# Fitting a helical minibinder to a YraN family protein

Let's begin with a tryptophan. It sits on a helix near the start of our target, a YraN family protein from Marinicella, and our 69-residue minibinder gathers two of its three helices, and the loop between them, around that ring. All the structures here are computed, and each verdict on binding comes from a model's assessment of the interface, with no laboratory measurement behind it.

Here is the target, possibly one domain of the full protein: MGTIHRWLRDCLAQISSRWGRSAQDLSQWAITSGQQAERAAELYLRRQGLSTLERNFNTPMGEIDLIMRQGEHLVFIEVKYRQQTDWASALETVTWAKQQRIIKAAKQYLQRHRQHQVLACRFDVLGIDCVDGCNQFKWVQHAFE

And here is the starting binder: MSPAEFERRKEELIEAVERLANTPEEFARGIGELAAEVLSRPPDPDDDEALVLILAIFTLAMTLMAALQ

Co-folded model of the target and the binder:
Amino acid sequence: MGTIHRWLRDCLAQISSRWGRSAQDLSQWAITSGQQAERAAELYLRRQGLSTLERNFNTPMGEIDLIMRQGEHLVFIEVKYRQQTDWASALETVTWAKQQRIIKAAKQYLQRHRQHQVLACRFDVLGIDCVDGCNQFKWVQHAFE
Amino acid sequence: MSPAEFERRKEELIEAVERLANTPEEFARGIGELAAEVLSRPPDPDDDEALVLILAIFTLAMTLMAALQ
């Protein structure tokens, strides 16, 4: 943990030193808290054995943050990110209205990807709470149906 | 190169690393390979390929640091 973290900082510093202002400008572009949270969620879930099929699937009827495969399951994932001051909020259930939007988007995804219609579908919620600069993950499998 | 093209090219590199890496160590190795490519190049503000690599490296590094926390 600390060794990889230190190595990353050294790596970024070396690039910044060599590329100067260009690297600094690009580092600002790379930092977005929402985008970073979704990418961290994806990495966390891939460490649990899931494979990514699609990110940020949008339709007029709804959107899905991550669509992944776990064995014979097609998993539709809502990522909830909260800052430290909102710790309890990341564990809140997804509202019924949001659930309906996710379900509608999932149906459209399946219409567009018929090869996945044989998989069992599952709707998960992944909560991410940032505590003291650290992400804590709460993965609620089969959070709604 | 337009900002939209930079973003698209960045996403392709990020996806390549993320698809192949299942552990923090593998993810760090992917970052290291991209970094080696960048560090082998002369710094040139018009080298869009290097700038895409740099953008991807910073994004992946922030992702890994966040995931490790």
């Amino acid at each position: 943990m600390g060794t990889i973290h230190r190595w990353l900082r050294d790596c970024l510093a070396q690039i910044s030193s060599r590329w100067g202002r260009s690297a600094q400008d690009l580092s600002q572009w790379a930092i977005t808290s929402g985008q970073q949270a979704e990418r961290a969620a994806e990495l966390y879930l891939r460490r649990q054995g899931l494979s990514t099929l699609e990110r940020n699937f949008n339709t007029p009827m709804g959107e899905i943050d991550l669509i992944m495969r776990q064995g014979e399951h097609l998993v539709f994932i809502e990522v909830k990110y909260r800052q430290q001051t909102d710790w309890a909020s990341a564990l809140e259930t997804v509202t019924w209205a949001k659930q309906q939007r996710i379900i509608k988007a999932a149906k459209q995804y399946l219409q567009r990807h018929r090869q996945h219609q044989v998989l069992a579908c599952r709707f998960d919620v992944l909560g991410i709470d940032c505590v003291d600069g650290c992400n804590q993950f709460k993965w609620v499998q089969h959070a709604f149906e | 190169m337009s900002p939209a093209e930079f973003e698209r090219r960045k996403e392709e590199l990020i996806e390549a690393v993320e698809r192949l890496a299942n552990t923090p160590e593998e993810f760090a190795r992917g970052i290291g390979e991209l970094a080696a490519e960048v560090l082998s190049r002369p710094p040139d503000p018009d080298d869009d390929e290097a700038l895409v690599l740099i953008l991807a490296i910073f994004t992946l590094a922030m992702t890994l640091m966040a995931a490790l926390q």

That tryptophan is the target's Trp19. Around it runs a largely hydrophobic stretch, including Leu8, Leu12, Ile15, Leu26 and Trp29, which meets the binder's second and third helices. Further along, the target presents Arg39, Arg46 and Arg47. Every substitution is in the binder, and each design is built from, and compared with, the best design so far.

## Leu55Asp

Leu55Asp is predicted to be tolerated, with little change either way. Leu55, on helix 3, rests against the target's Leu26, Trp29 and Ala30, whereas aspartate finds no lasting partner, and a few other binder contacts fade too. These losses don't explain the neutral result. We keep the starting design.

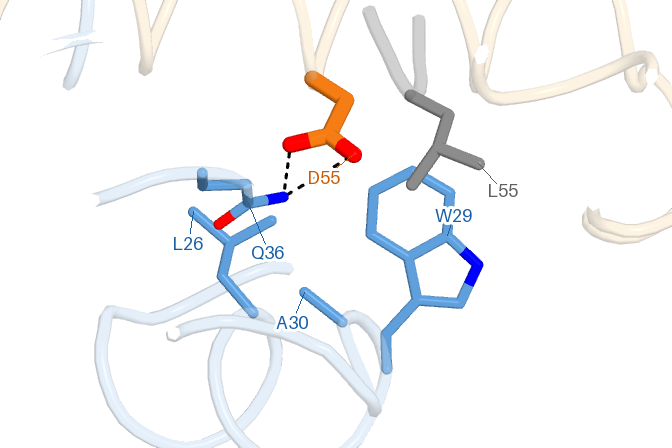
Leu55Asp near Leu26, Trp29, Ala30 and Gln36, with the old side chain gray, the new one orange and target residues blue. Only one of the repeated predictions is pictured each time, with dashes for its possible hydrogen bonds; some don't hold up in repeat predictions, and the text doesn't count them.

## Asn22Leu

For Asn22Leu, the prediction is damaging. Asn22 lies in the loop after helix 1 and only grazes the target's Arg46. With leucine, the model cannot place the binder reliably. So faint a contact explains little, though a polar residue may suit this turn better.

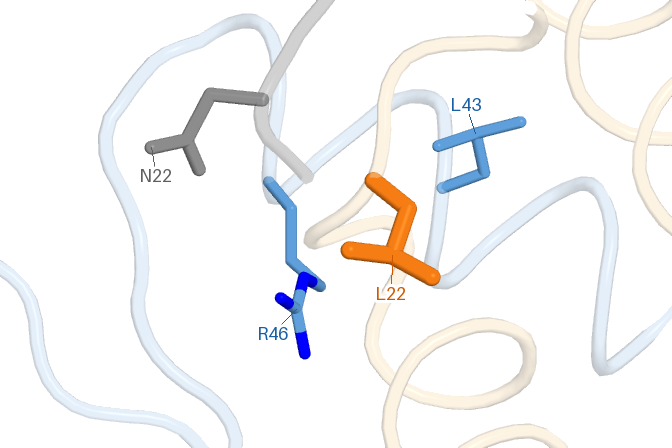
Asn22Leu, overlaid on the earlier pose, near the target's Leu43 and Arg46.

## Phe27Ile

Phe27Ile is predicted to be tolerated, with no real gain. The phenylalanine, on helix 2, leans on the target's Leu43, and isoleucine is smaller but still hydrophobic. The variant's placement is uncertain, however, so we can't say the contact survives. Phenylalanine stays.

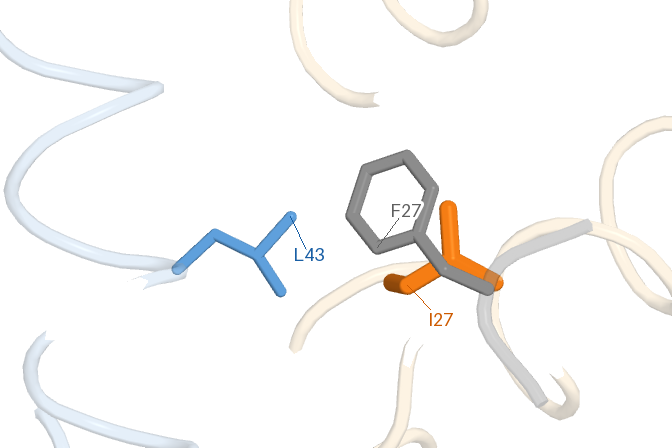
Phe27Ile beside the target's Leu43.

## Arg41Ile

The model predicts Arg41Ile to be damaging. Arg41, in the loop after helix 2, hydrogen-bonds to the target's Arg18 through the backbone, and the variant has no dependable pose. Perhaps a branched side chain disfavors the loop shape that bond needs.

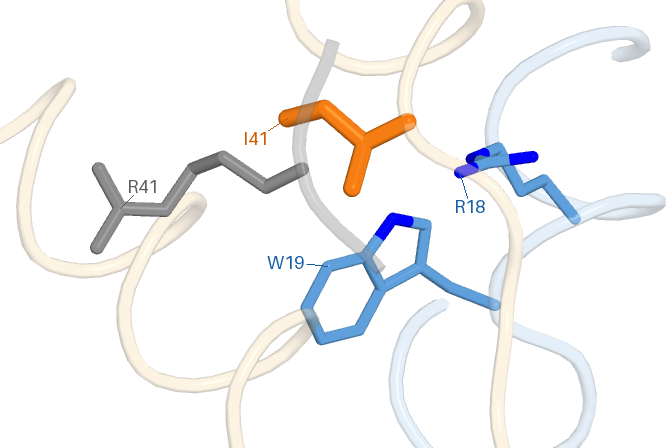
Arg41Ile, overlaid on the earlier pose, near the target's Arg18 and Trp19.

## Lys10Ala + Met62Pro

Together, Lys10Ala + Met62Pro are predicted to be advantageous. Position 10, on helix 1, has no steady contact before or after. On helix 3, Met62 brushes the target's Leu12, Ile31 and Gln36, while proline brushes only Gln36.

The gains appear elsewhere: the binder's Glu7 reaches the target's Trp29, Val38 reaches Ile15, and Leu68 reaches His5. Proline often bends a helix and may reseat this one, but this design can't divide the credit. Both substitutions are carried forward.

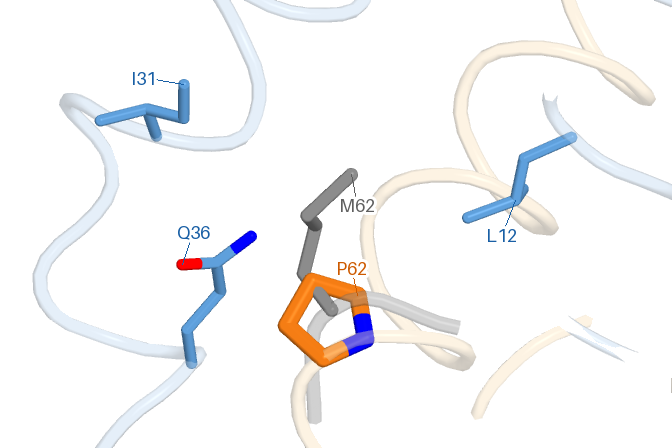
Met62Pro with the target's Leu12, Ile31 and Gln36.

## Leu55Asp

On this new background, Leu55Asp is predicted to be severely damaging. Leucine still covers the target's Leu26, Trp29 and Ala30, but with aspartate no convincing complex emerges. The same substitution was neutral earlier, so context matters. Possibly the interface now depends more on this patch, where a charge is costly to bury.

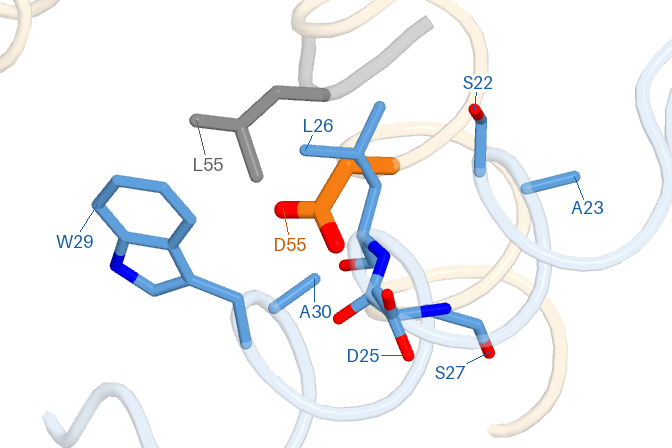
Leu55Asp, overlaid on the earlier pose, near the target's Leu26, Trp29 and Ala30.

## Thr59Phe

Thr59Phe is also predicted to be highly damaging. Thr59, a turn further along helix 3, lightly touches the target's Ala30 and Gln36. Phenylalanine leaves the binding pose unresolved, and a plausible reason is that its ring needs more room than there is.

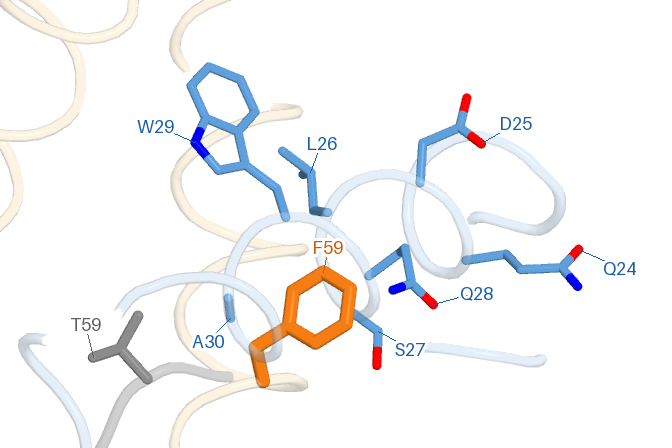
Thr59Phe, overlaid on the earlier pose, near the target's Leu26, Ser27, Trp29 and Ala30.

## Glu18Asp + Leu68Lys

The pair Glu18Asp + Leu68Lys is predicted to be very damaging. Glu18, on helix 1, forms a salt bridge with the target's Arg39, and Leu68, near the end of helix 3, lies against Ile4 and His5. The variant cannot be placed with confidence. Aspartate shortens the acid's reach and lysine puts charge into a hydrophobic contact, so either could be responsible.

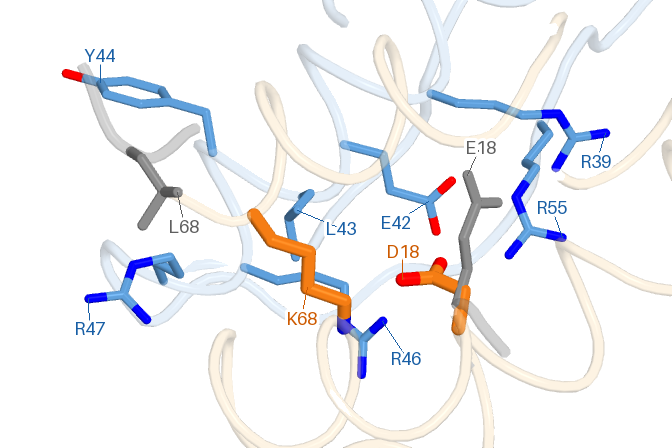
Glu18Asp + Leu68Lys, overlaid on the earlier pose, with target residues including Arg39, Leu43, Arg46 and Arg47.

## Thr63Val

Thr63Val is predicted to be advantageous. Threonine, on helix 3, contacts the target's Ala40. Valine keeps that contact and adds Gln36 and Arg39, while the neighboring binder residue Leu64 picks up Ile4. The two side chains have nearly the same shape, so replacing a hydroxyl with a methyl probably suits a sheltered spot. This becomes the best design so far.

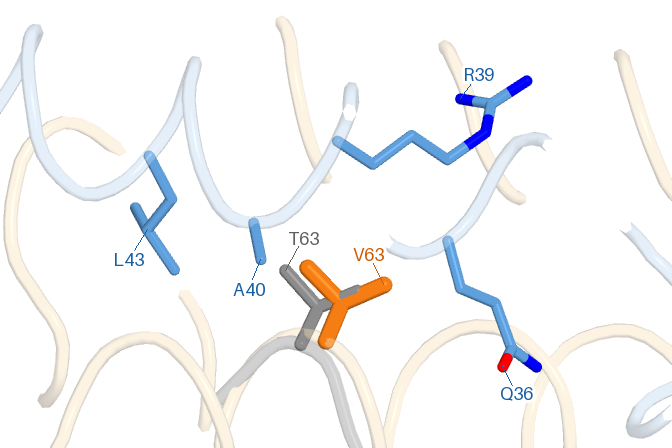
Thr63Val with the target's Gln36, Arg39, Ala40 and Leu43.

## Ala67Glu

With Ala67Glu, the prediction is strongly advantageous. Alanine, near the end of helix 3, touches the target's Leu43 and makes a backbone hydrogen bond to Arg47. Glutamate instead lies along Arg47 and forms a salt bridge with it.

The wider interface adjusts too. The binder's Glu18 gains a salt bridge to Arg46, Leu39 gains contact with Arg18, and Glu7 moves from Trp29 to Gly34, although the binder's Ile31 loses Trp7. Pairing acids with neighboring arginines likely drives the gain. We carry Glu67 forward.

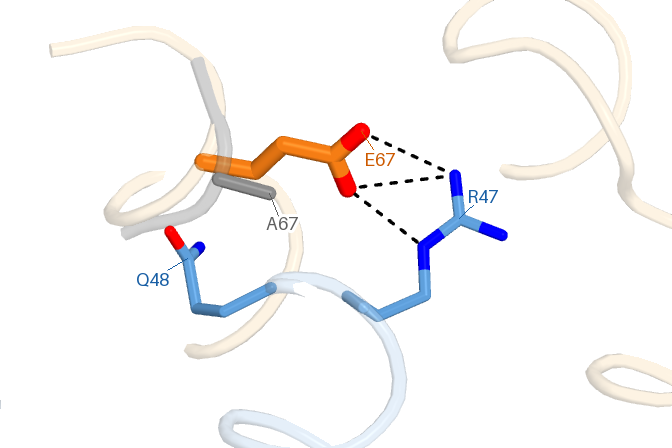
Ala67Glu, with the old binder overlaid on the new pose, near the target's Arg47 and Gln48.

## Leu55Asp + Glu67Leu

Leu55Asp + Glu67Leu is predicted to be heavily damaging. Asp55 gives up leucine's hold on the target's Trp29 and Ala30. Leu67 finds Leu43 and Tyr44 but cannot keep the salt bridge to Arg47. Scattered new contacts elsewhere apparently don't compensate, and we can't tell how much each substitution costs.

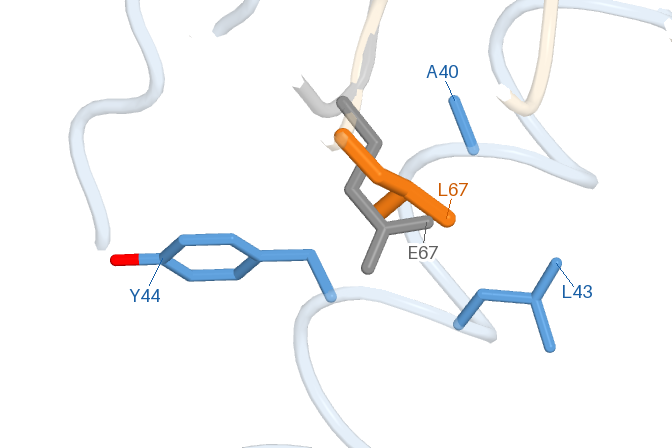
Glu67Leu, with the old binder overlaid on the new pose, near the target's Ala40, Leu43 and Tyr44.

## Leu55Asp + Pro62Ile

Combining Leu55Asp + Pro62Ile gives a severely damaging prediction. In the best design so far, Leu55 meets the target's Trp29 and Ala30, and Pro62 now nestles against Cys134 and Asn135. The variant has no trustworthy pose. Asp55 has been costly by itself, so this says little about isoleucine.

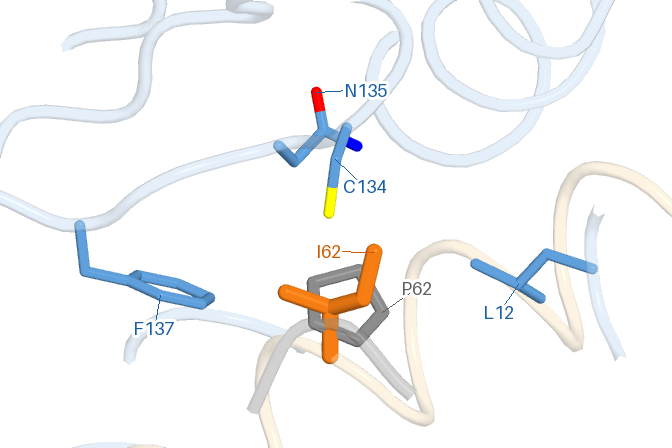
Pro62Ile, overlaid on the earlier pose, near the target's Leu12, Cys134, Asn135 and Phe137.

## Phe58Trp

Phe58Trp is predicted to be very damaging. Phe58 projects from the middle of helix 3 into the target's Leu12, Ile15 and Leu26. With tryptophan, the model no longer settles on a complex. Both residues are aromatic, which suggests that the larger ring overfills the space.

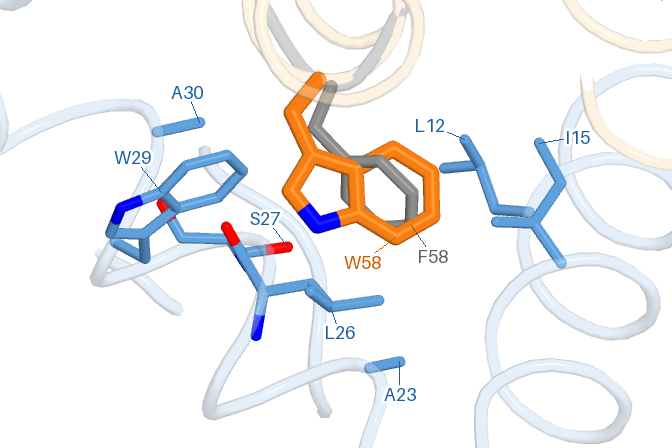
Phe58Trp, overlaid on the earlier pose, among target residues including Leu12, Ile15 and Leu26.

## Leu55Arg

Leu55Arg is predicted to be damaging. Arginine preserves leucine's contacts with the target's Trp29 and Ala30 and even adds a hydrogen bond to the Trp29 backbone. Elsewhere, some contacts appear while those to Trp7 and Gly34 drop away. Its long stem may imitate leucine better than aspartate can, but neither charge improves on leucine.

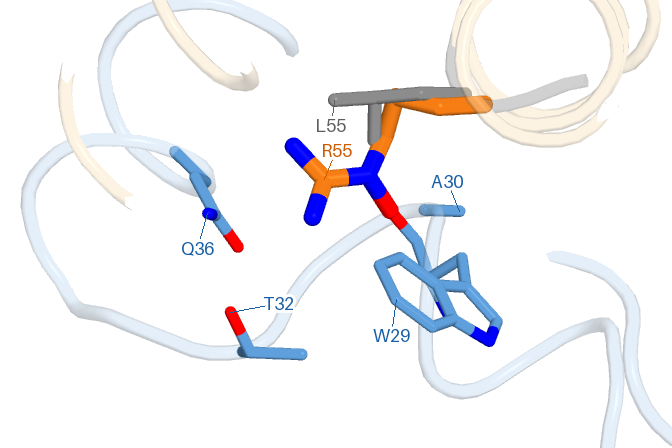
Leu55Arg with the target's Trp29, Ala30, Thr32 and Gln36.

## Leu39Val + Met65Tyr

For Leu39Val + Met65Tyr, the prediction is highly damaging. On helix 2, Leu39 spans the target's Gln14, Ile15 and Arg18. Valine retains only Gln14 and the backbone hydrogen bond to Arg18. On helix 3, tyrosine keeps methionine's contacts with His5, Leu8, Arg9 and Cys134, adding Leu12 and a hydrogen bond to the Arg9 backbone.

Meanwhile, the binder's Pro43 loses Trp19 and Phe58 loses Ile15. The shorter valine may loosen this region, or the bulkier tyrosine may lever it apart.

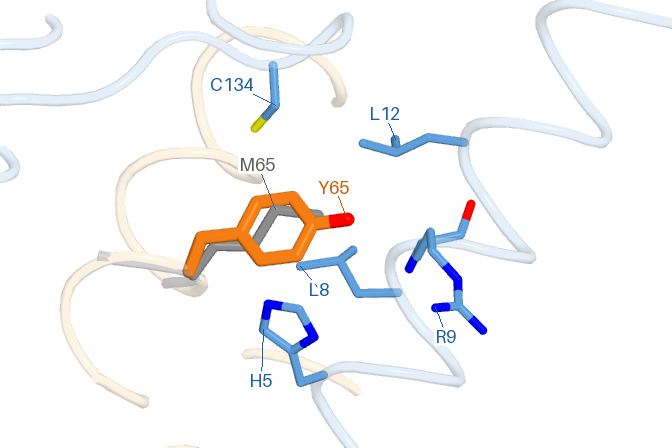
Met65Tyr with the target's His5, Leu8, Arg9, Leu12 and Cys134.

## Pro43Leu

The model expects Pro43Leu to be damaging. Pro43, in the loop before helix 3, sits against the target's Arg18 and Trp19, and leucine reaches both as well. Those contacts don't explain the decline, but proline's stiffness may help hold the loop in shape.

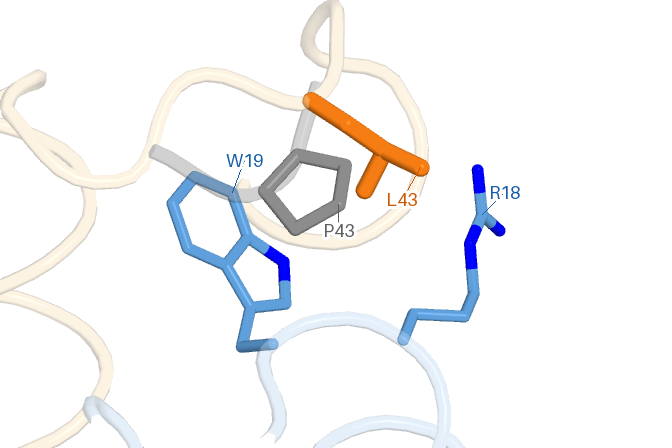
Pro43Leu beside the target's Arg18 and Trp19.

## Pro43Met

Pro43Met is likewise predicted to be damaging. Methionine keeps the target's Trp19 but lets go of Arg18. Neither hydrophobic replacement matches proline, which supports the idea that its ring matters to the backbone.

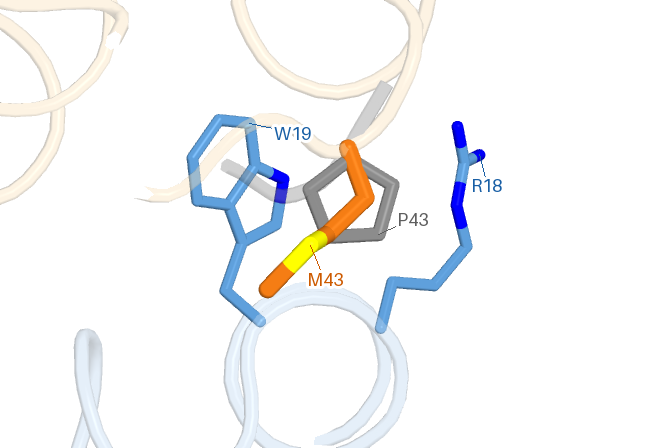
Pro43Met beside the target's Arg18 and Trp19.

## Pro62Met

Restoring the original residue with Pro62Met is predicted to be severely damaging. Proline fits against the target's Cys134 and Asn135, whereas methionine yields no reliable pose. Ala10 remains in place, so this isolates the value of proline in the present background. Its compactness or its effect on helix 3 could be the reason.

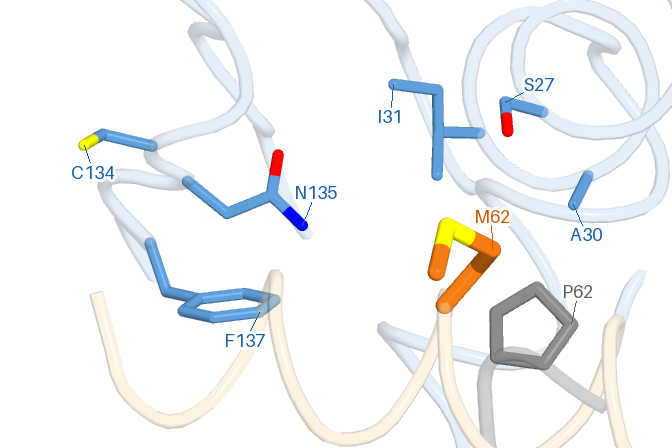
Pro62Met with target residues including Cys134, Asn135 and Phe137.

## Leu60Gln

Leu60Gln is predicted to be very damaging. Leu60, on helix 3, makes only glancing contact with the target's Leu43, yet glutamine leaves the binder's placement in doubt. The interface offers little explanation, so leucine may be supporting the binder's own core.

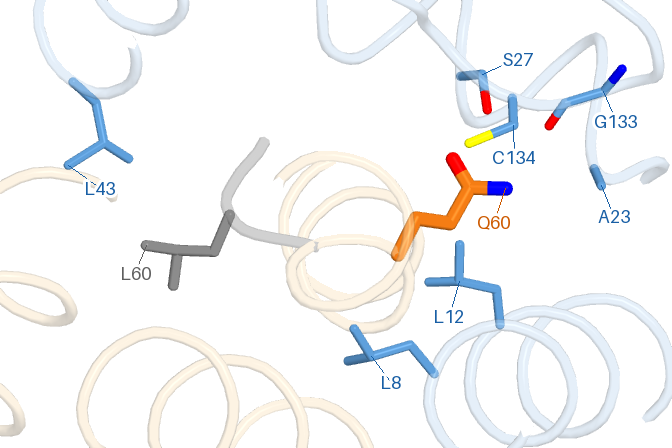
Leu60Gln, overlaid on the earlier pose, with target residues including Leu8, Leu12 and Leu43.

## What this target wants from a binder

The best design overall carries Lys10Ala + Met62Pro + Thr63Val + Ala67Glu. It is predicted to bind far better than the start, with a confidently modelled interface.

Here is its sequence: MSPAEFERRAEELIEAVERLANTPEEFARGIGELAAEVLSRPPDPDDDEALVLILAIFTLAPVLMAELQ

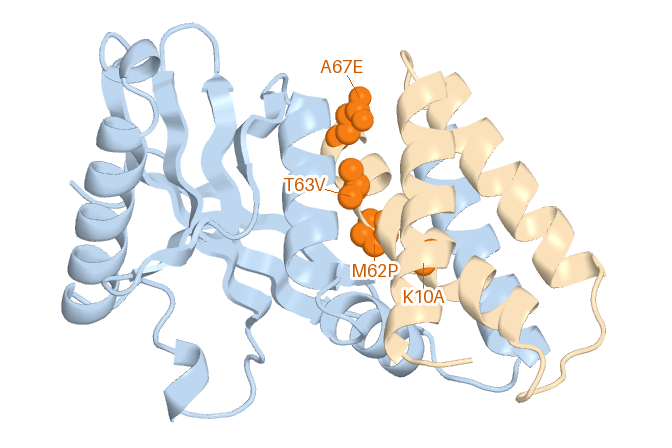
The final complex, with the target pale blue, the binder pale orange and side chains that differ from the start shown as orange spheres.

The predictions favor a closely fitted hydrophobic face on helix 3. The binder's Phe58 sits among the target's Leu12, Ile15 and Leu26, and Leu55 covers Trp29 and Ala30. Compact Pro62 meets Cys134 and Asn135, while nonpolar Val63 ends up against Leu43, Tyr44 and Phe137. The binder's Leu39, Met65 and Leu68 extend this face, though they were changed only in pairs.

Beside that face, the predictions favor glutamates opposite the target's arginines. The clearest case is the binder's Glu67 with Arg47, accompanied by Glu18 with Arg39 and Arg46, and Glu11 with Arg39 and Arg55. They also favor leaving the binder's loops intact: Asn22 after helix 1, and Arg41 and Pro43 beside the target's Arg18 and Trp19.

What they advise against in the binder is extra bulk at 58, 59 or 62, charge at 55, and a polar residue at 60. Above all, they favor side chains that fit the space and suit the backbone, since an added contact or hydrogen bond does not guarantee better predicted binding.